Student: The target is an acylphosphatase from Hydrogenothermaceae, with this sequence: MQLHIIFAGRVQGVGFRKFVKKVANQMNVRGFVRNLPDGTVEVLAEADEETLKNFFQAIENGPPLASVNGIRYEFLEKEGGFDEFKIEY

The starting binder is a nanobody, numbered sequentially along its chain: DVQLVESGGGLVQPGGSLRLSCAASGFTISDYGMGWFRQAPGKEREFIGAILPNGDGPFYAVSVKGRFTISRDNSKNTLYLQMNSLRPEDTAVYYCAAGRGPNIHEDEFEYWGQGTLVTVSS

Predicted starting complex, target first:
């Protein structure tokens, strides 16, 4: 299963991507995180549904310097070809 | 004249549901970002959720994630907020807002409704 999240707010330049990767590695979540040109942060996560729900809860407020004002998300019935969690550029 | 008119507020028990409507006139909502905000007594106005002008979204505040759903009906020029699993902390005046700014910050919204009161209490 996959979880697709867009974080909006003060979310770039605050260590958000490194924070998400750290949590993903701790929870064995695969996928990626990246900055988008519109100032948001995109996460695509792959794991079982229970792990994805816990992962989402762990990252939903971002790191200490971030200010998450809004979240768009969707759970997807997909199997991806992800072997690790990466920061994408 | 531009006008936003909220309706559907009222008294509801904890765990209950309520649907708010925001009728827009004087502009086409599909050309605007549309959002919901709320203000509890003695607190600052708080972002609830929005759909951006390009149709991107809906985006939600973390506090309402999974409980509230924003939708719009462009043919009726109306924005909706479906509120489920309501809590006493959701008690507030709820405002509809419209703007053409690229993000969800309050200062990007140009037009505001009068608000509708939602009270969540036993």
């Amino acid at each position: 299963m996959q979880l697709h999240i867009i974080f909006a707010g003060r979310v770039q330049g605050v260590g958000f991507r490194k924070f998400v990767k750290k949590v993903a590695n701790q929870m064995n979540v695969r996928g990626f995180v990246r900055n988008l040109p519109d100032g948001t942060v995109e996460v695509l996560a792959e794991a079982d549904e229970e792990t994805l729900k816990n992962f989402f809860q762990a990252i939903e407020n971002g790191p200490p310097l971030a200010s998450v004002n809004g979240i768009r998300y969707e759970f997807l019935e997909k199997e991806g070809g992800f072997d690790e969690f990466k920061i994408e550029y | 004249d531009v006008q936003l008119v909220e309706s559907g507020g009222g008294l509801v028990q904890p765990g209950g549901s309520l649907r708010l409507s925001c009728a827009a006139s004087g502009f086409t909502i599909s050309d605007y970002g549309m959002g919901w905000f709320r203000q509890a007594p003695g607190k600052e106005r708080e972002f609830i959720g929005a759909i951006l002008p390009n149709g991107d979204g809906p985006f939600y505040a973390v506090s309402v994630k999974g409980r509230f759903t924003i939708s719009r009906d462009n043919s009726k020029n109306t924005l909706y907020l479906q509120m489920n699993s309501l809590r006493p902390e959701d008690t507030a005046v709820y405002y509809c807002a419209a703007g053409r700014g690229p993000n969800i910050h309050e200062d990007e919204f140009e037009y505001w409704g009068q608000g509708t009161l939602v009270t969540v209490s036993s």

Tutor: All the structures and binding effects here are computed estimates that experiments would have to confirm.

Student: The binder's G57, in CDR2, only grazes the target's R72. Does G57→S weaken or strengthen the grip?

Tutor: Neither, the predicted grip is essentially unchanged. Serine rests against R72, but the binder's D56 loses its salt bridge to that arginine, so the two effects may cancel. The starting design remains the template, meaning the best design so far, on which each new variant is built.

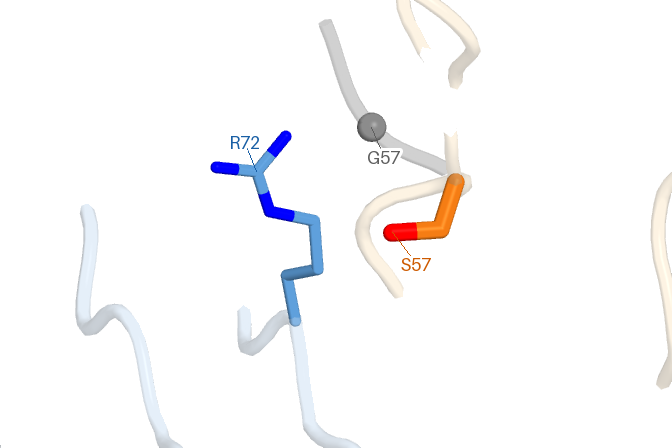
G57→S beside the target's R72, with the old side chain in gray, the new one in orange and target residues in blue. These views use one predicted model apiece and draw its polar contacts as dashes; the description keeps to bonds found in a majority of the models.

Student: In CDR3, H105 forms a hydrogen bond with the target's N69. Does H105→Q damage the interface?

Tutor: No, binding is predicted to hold. Glutamine makes only glancing contact with N69, which suggests that the hydrogen bond is not essential. With nothing gained, the template keeps histidine.

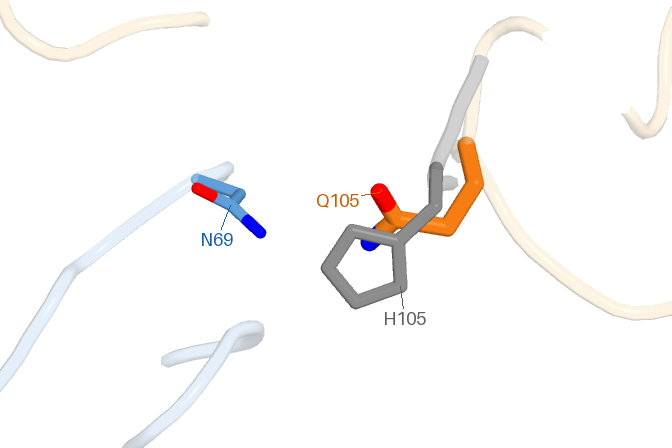
H105→Q next to the target's N69.

Student: F59, in CDR2, lies against the target's I6, A8, I71 and R72. In what direction, if any, would F59→H move binding?

Tutor: Downward, according to the prediction, and the variant has no reliable bound arrangement. Those target residues sit on strands and offer a largely nonpolar surface. Histidine keeps a flat ring, but being smaller and more polar, it probably covers that surface less well.

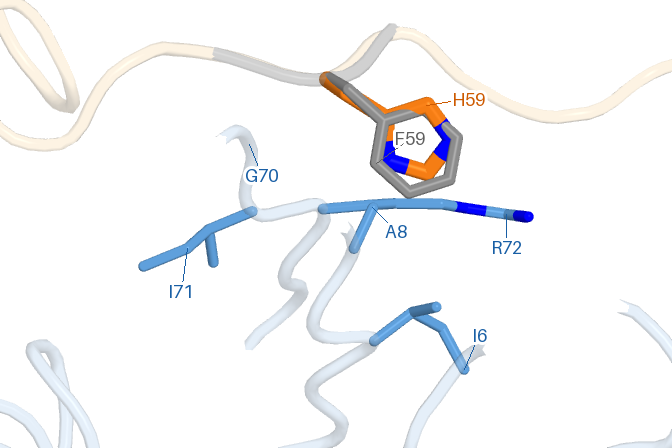
F59→H laid onto the template's pose, with the target's I6, A8, G70, I71 and R72.

Student: Its CDR2 neighbour P58 just brushes the target's I71 and R72. How would you characterise the outcome of P58→K?

Tutor: Impaired binding is predicted, and the model cannot place the binder with confidence. Proline's light contacts don't explain that. Its ring restricts the backbone, so it may help by holding the neighbouring residues in position.

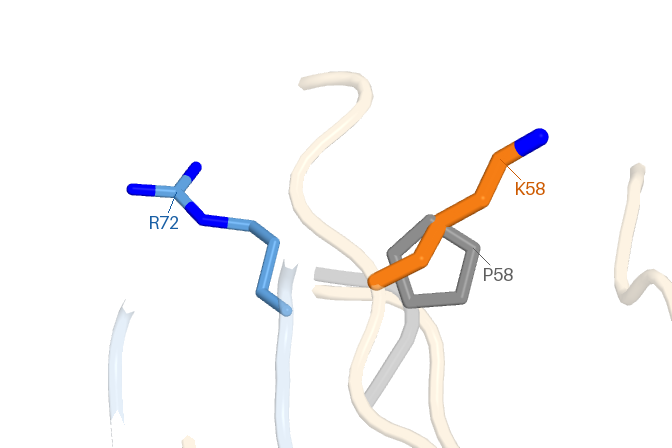
P58→K near the target's R72.

Student: If the binder carried P58→Q at that same lightly touching position, would binding get stronger?

Tutor: No, it is expected to weaken instead, again without a dependable pose. Glutamine is neutral, so lysine's positive charge near the target's R72 is unlikely to be the whole explanation. Both mutations remove the proline, and the template retains it.

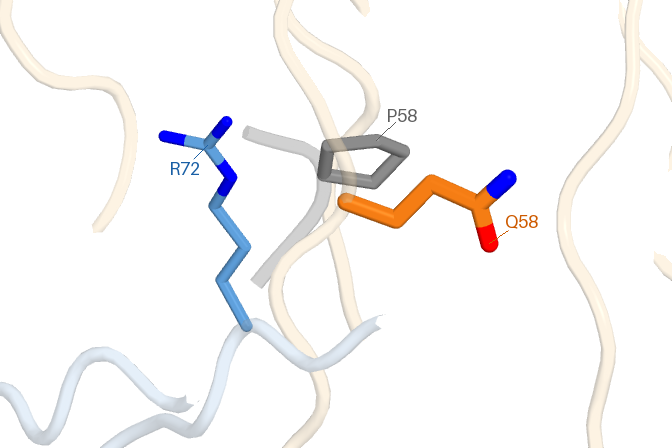
P58→Q near the target's R72.

Student: I104, in CDR3, leans on the target's N69. Does the I104→S variant lose or gain affinity relative to the template?

Tutor: It loses predicted affinity, and its position on the target becomes uncertain. Even a polar residue such as asparagine offers a surface to pack against, and serine may be too small and polar to cover it as isoleucine does.

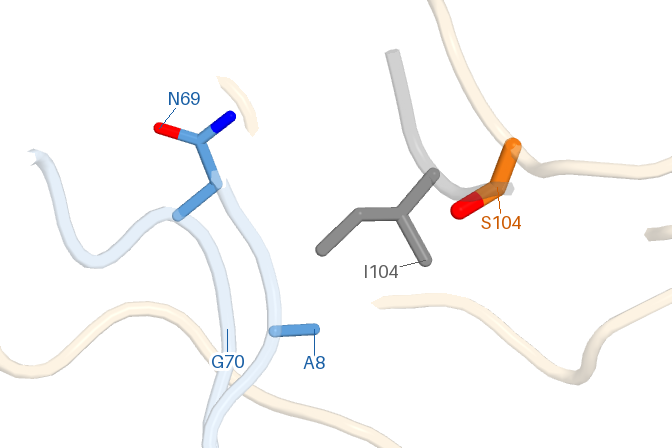
I104→S laid onto the template's pose, with the target's A8, N69 and G70.

Student: Back at the binder's G57, with its faint contact to the target's R72, does G57→W weaken or strengthen the grip?

Tutor: It weakens the modelled grip, and no trustworthy pose emerges. Serine is tolerated here, so glycine itself is not required. The large, rigid indole of tryptophan may simply not fit the available space.

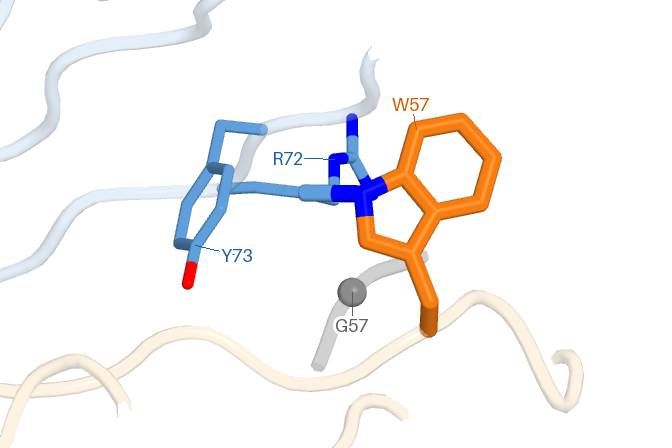
G57→W with the target's R72 and Y73.

Student: Does F59→T, which replaces the binder's ring over the target's I6, A8, I71 and R72, damage the interface?

Tutor: Yes, binding is predicted to suffer, and the complex is too uncertain to show new contacts. Threonine is short and carries a hydroxyl, so it probably leaves much of the nonpolar patch uncovered.

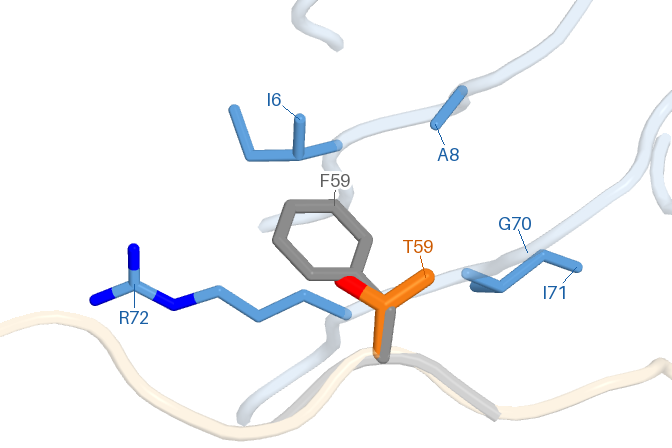
F59→T laid onto the template's pose, with the target's I6, A8, G70, I71 and R72.

Student: The binder's H105 hydrogen-bonds to the target's N69. Which way, if at all, would H105→F move binding?

Tutor: Downward in the prediction, with no settled pose. Losing the hydrogen bond seems an insufficient reason, since glutamine loses it without penalty. The position may prefer a polar side chain to a larger, wholly nonpolar ring.

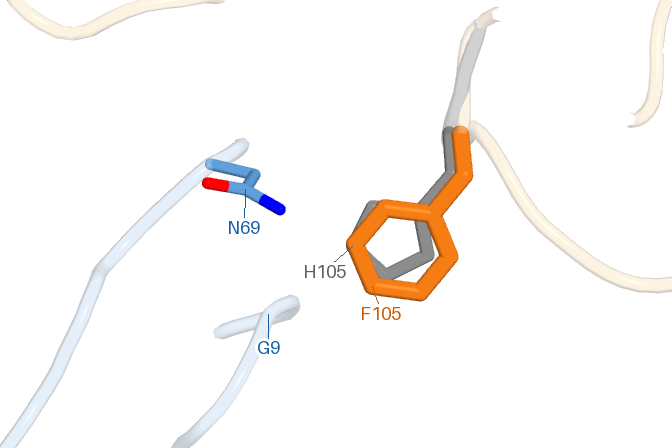
H105→F laid onto the template's pose, with the target's G9 and N69.

Student: What is the binding outcome of F59→P, where the binder's phenylalanine covers the target's strands around I6 and I71?

Tutor: Impaired binding, as computed, and the binder has no clear placement. Proline removes the aromatic surface. It may also distort the backbone beside the binder's Y60, which makes a backbone-to-backbone hydrogen bond with the target's I71.

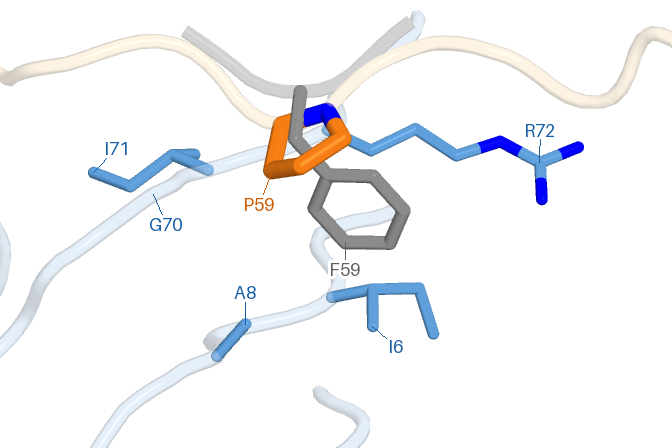
F59→P laid onto the template's pose, with the target's I6, A8, G70, I71 and R72.

Student: If the binder carried F59→L over that same patch, would its binding get stronger?

Tutor: No, it is predicted to weaken, leaving no reliable contacts to inspect. Leucine is strongly hydrophobic, so that property alone appears insufficient. The patch probably needs the breadth and flatness of a sizeable aromatic ring.

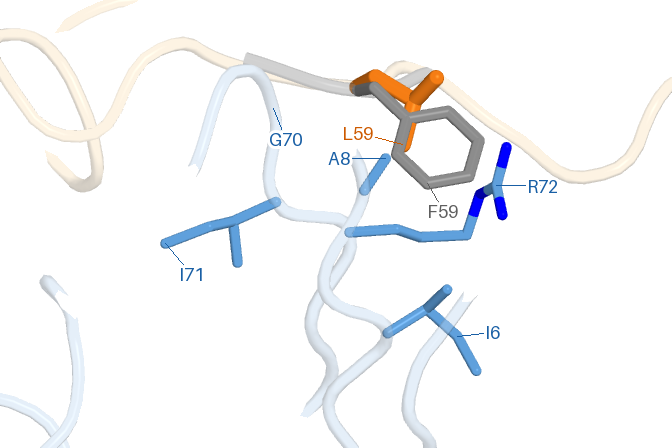
F59→L with the target's I6, A8, G70, I71 and R72.

Student: The binder's I104 sits against the target's N69. Does the I104→T variant lose or gain affinity?

Tutor: It loses affinity in the model, and its pose is doubtful. Threonine branches near the backbone just as isoleucine does, but it is shorter and polar. Together with the serine variant, this suggests that nonpolar bulk matters here, and I104 stays.

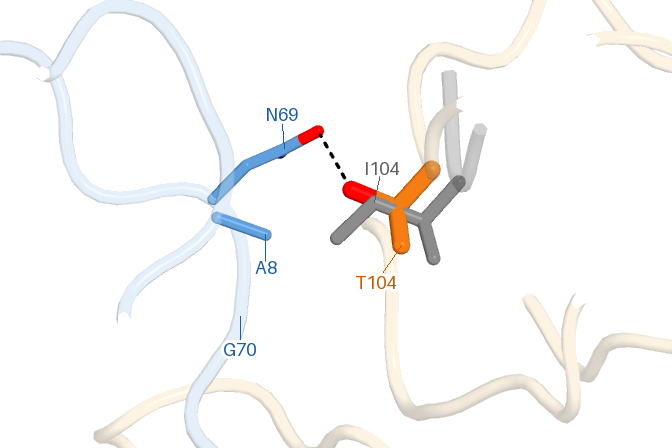
I104→T with the target's A8, N69 and G70.

Student: Does F59→S, at the binder's contact with the target's I6, A8, I71 and R72, weaken or strengthen the grip?

Tutor: It weakens the predicted grip, and no convincing bound arrangement appears. Serine has little carbon surface to bury, so it probably replaces almost none of the ring's packing.

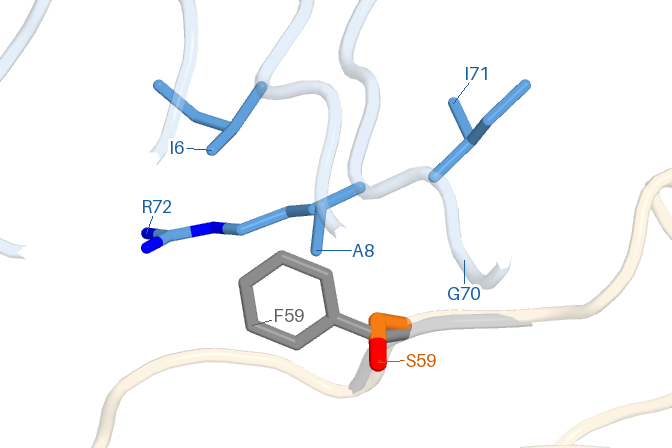
F59→S laid onto the template's pose, with the target's I6, A8, G70, I71 and R72.

Student: H105→D puts an acid where the binder's histidine hydrogen-bonds to the target's N69. Does that damage the interface?

Tutor: Yes, binding is expected to suffer, and the new contacts cannot be read with confidence. Aspartate is short and charged, and taking it partly out of water is costly without a positive partner. That could explain why histidine and glutamine suit this position better.

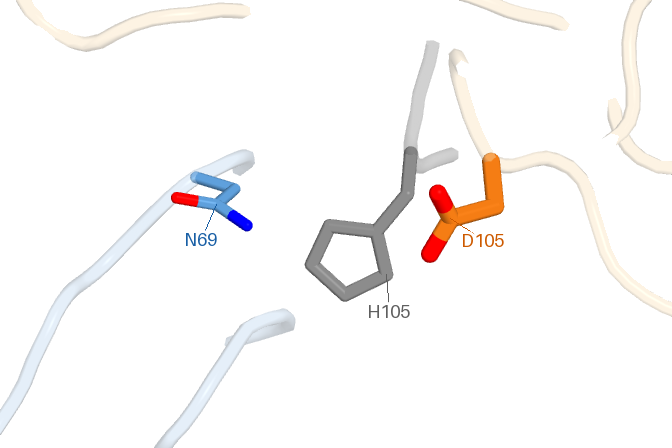
H105→D laid onto the template's pose, with the target's N69.

Student: In what direction would binding move with F59→V, at the binder position facing the target's I6, A8, I71 and R72?

Tutor: Downward, by the prediction, with the pose again unresolved. Valine is nonpolar and well suited to strands, but it probably cannot reach across the patch. The template is still the starting design.

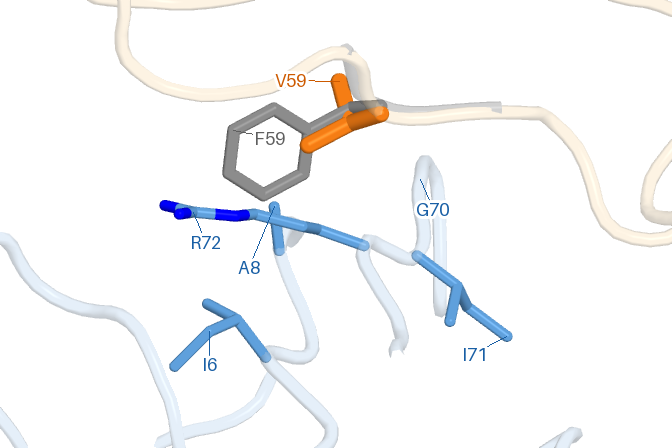
F59→V laid onto the template's pose, with the target's I6, A8, G70, I71 and R72.

Student: The binder's G57 hardly meets the target's R72. How would you characterise the outcome of G57→L?

Tutor: Greatly improved binding is predicted. Leucine packs against the target's R72 and E74, although the binder's D56 loses its salt bridge to R72, as it does with serine. Arginine and glutamate have nonpolar stems beneath their charged tips. Leucine is probably long enough to lie along both, whereas serine reaches only R72 and tryptophan seems too bulky. This variant becomes the template.

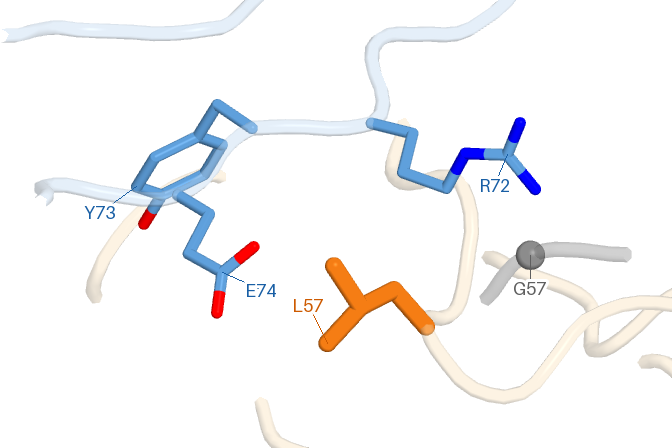
G57→L with the target's R72, Y73 and E74.

Student: With the binder's L57 now resting on the target's R72 and E74, would L57→Y make binding stronger?

Tutor: No, it is predicted to weaken sharply, and the binder loses its well-defined placement. Tyrosine and tryptophan both fare poorly here, which suggests that the site accommodates a branched aliphatic chain more easily than a large, rigid ring. The template keeps leucine.

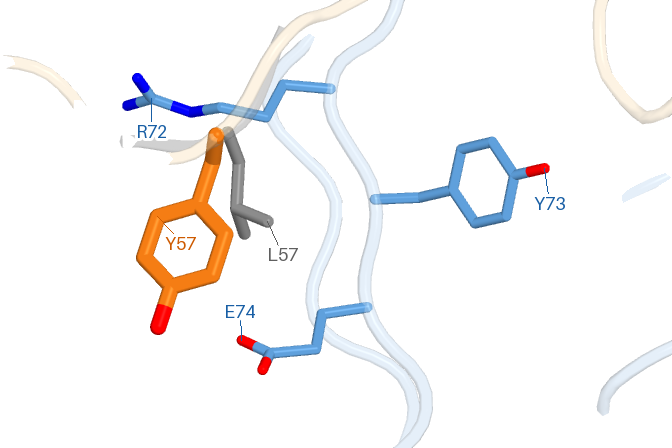
L57→Y laid onto the template's pose, with the target's R72, Y73 and E74.

Student: In this template, F59 contacts the target's I6, A8, G70, I71 and R72. Does the F59→W variant lose or gain affinity?

Tutor: It gains predicted affinity. Tryptophan touches the same target residues, while elsewhere the binder's K65 picks up contact with the target's I71 and the binder's I104 loses contact with the target's A8. Those shifts alone don't explain the gain. The broader ring probably covers the patch more fully, which fits the losses with every smaller replacement. W59 joins L57 in the template.

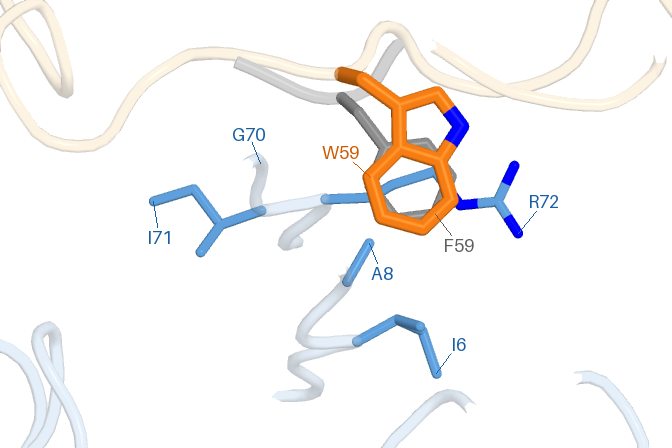
F59→W with the target's I6, A8, G70, I71 and R72.

Student: G55, in CDR2, has no consistent contact with the target. Does G55→E weaken or strengthen the grip?

Tutor: It strengthens the modelled grip. Glutamate forms a salt bridge with the target's R72, which has lacked its pairing with the binder's D56 since G57→L. The new side chain likely helps by supplying a negative partner for the arginine's tip while the binder's L57 and W59 still pack around it. The mutation is kept.

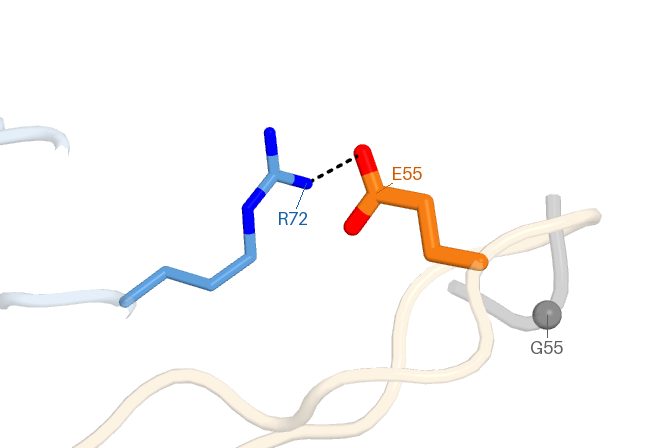
G55→E beside the target's R72.

Student: Which design ranks best overall?

Tutor: The variant carrying G55→E, G57→L and F59→W, all in CDR2. Its predicted binding is far better than that of the starting design, and its interface is modelled with confidence. Its sequence is: DVQLVESGGGLVQPGGSLRLSCAASGFTISDYGMGWFRQAPGKEREFIGAILPNEDLPWYAVSVKGRFTISRDNSKNTLYLQMNSLRPEDTAVYYCAAGRGPNIHEDEFEYWGQGTLVTVSS

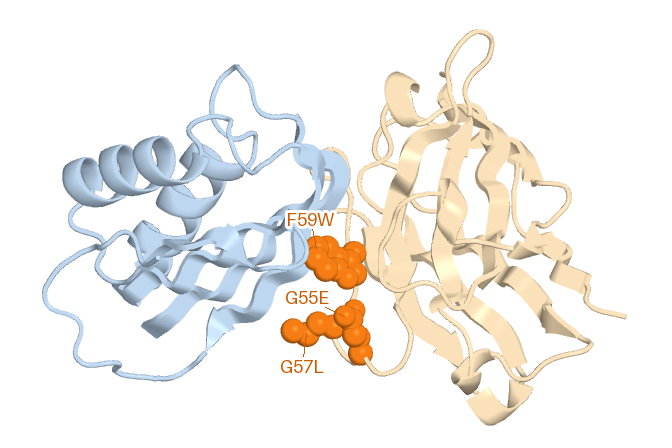
The whole final complex, with the target in pale blue, the binder in pale orange and the side chains that differ from the start as orange spheres.

Student: What does this target want from a binder?

Tutor: The predictions favor close packing over its strands, especially around its R72. At binder position 59 they favor a large aromatic ring, tryptophan over phenylalanine, to cover the target's I6, A8, G70, I71 and R72. At binder position 57 they favor a medium-sized aliphatic chain, leucine, against the target's R72 and E74. At binder position 55 they favor a glutamate that can pair with that same arginine. They also favor keeping the binder's P58, probably for backbone shape, and its I104 against the target's N69.

The nanobody framework contributes too, though no variant tests it. The binder's Y60 makes a backbone hydrogen bond with the target's I71, and the binder's V62 lies against the target's E60, V68 and I71. The binder's K65 rests on the target's F56, I71 and Y73 and forms a salt bridge with E60.

On the binder, the predictions argue against smaller or nonaromatic residues at 59, bulky rings at 57, lysine or glutamine at 58, and small polar residues at 104. Position 105 accepts histidine or glutamine, but phenylalanine and aspartate are best avoided there.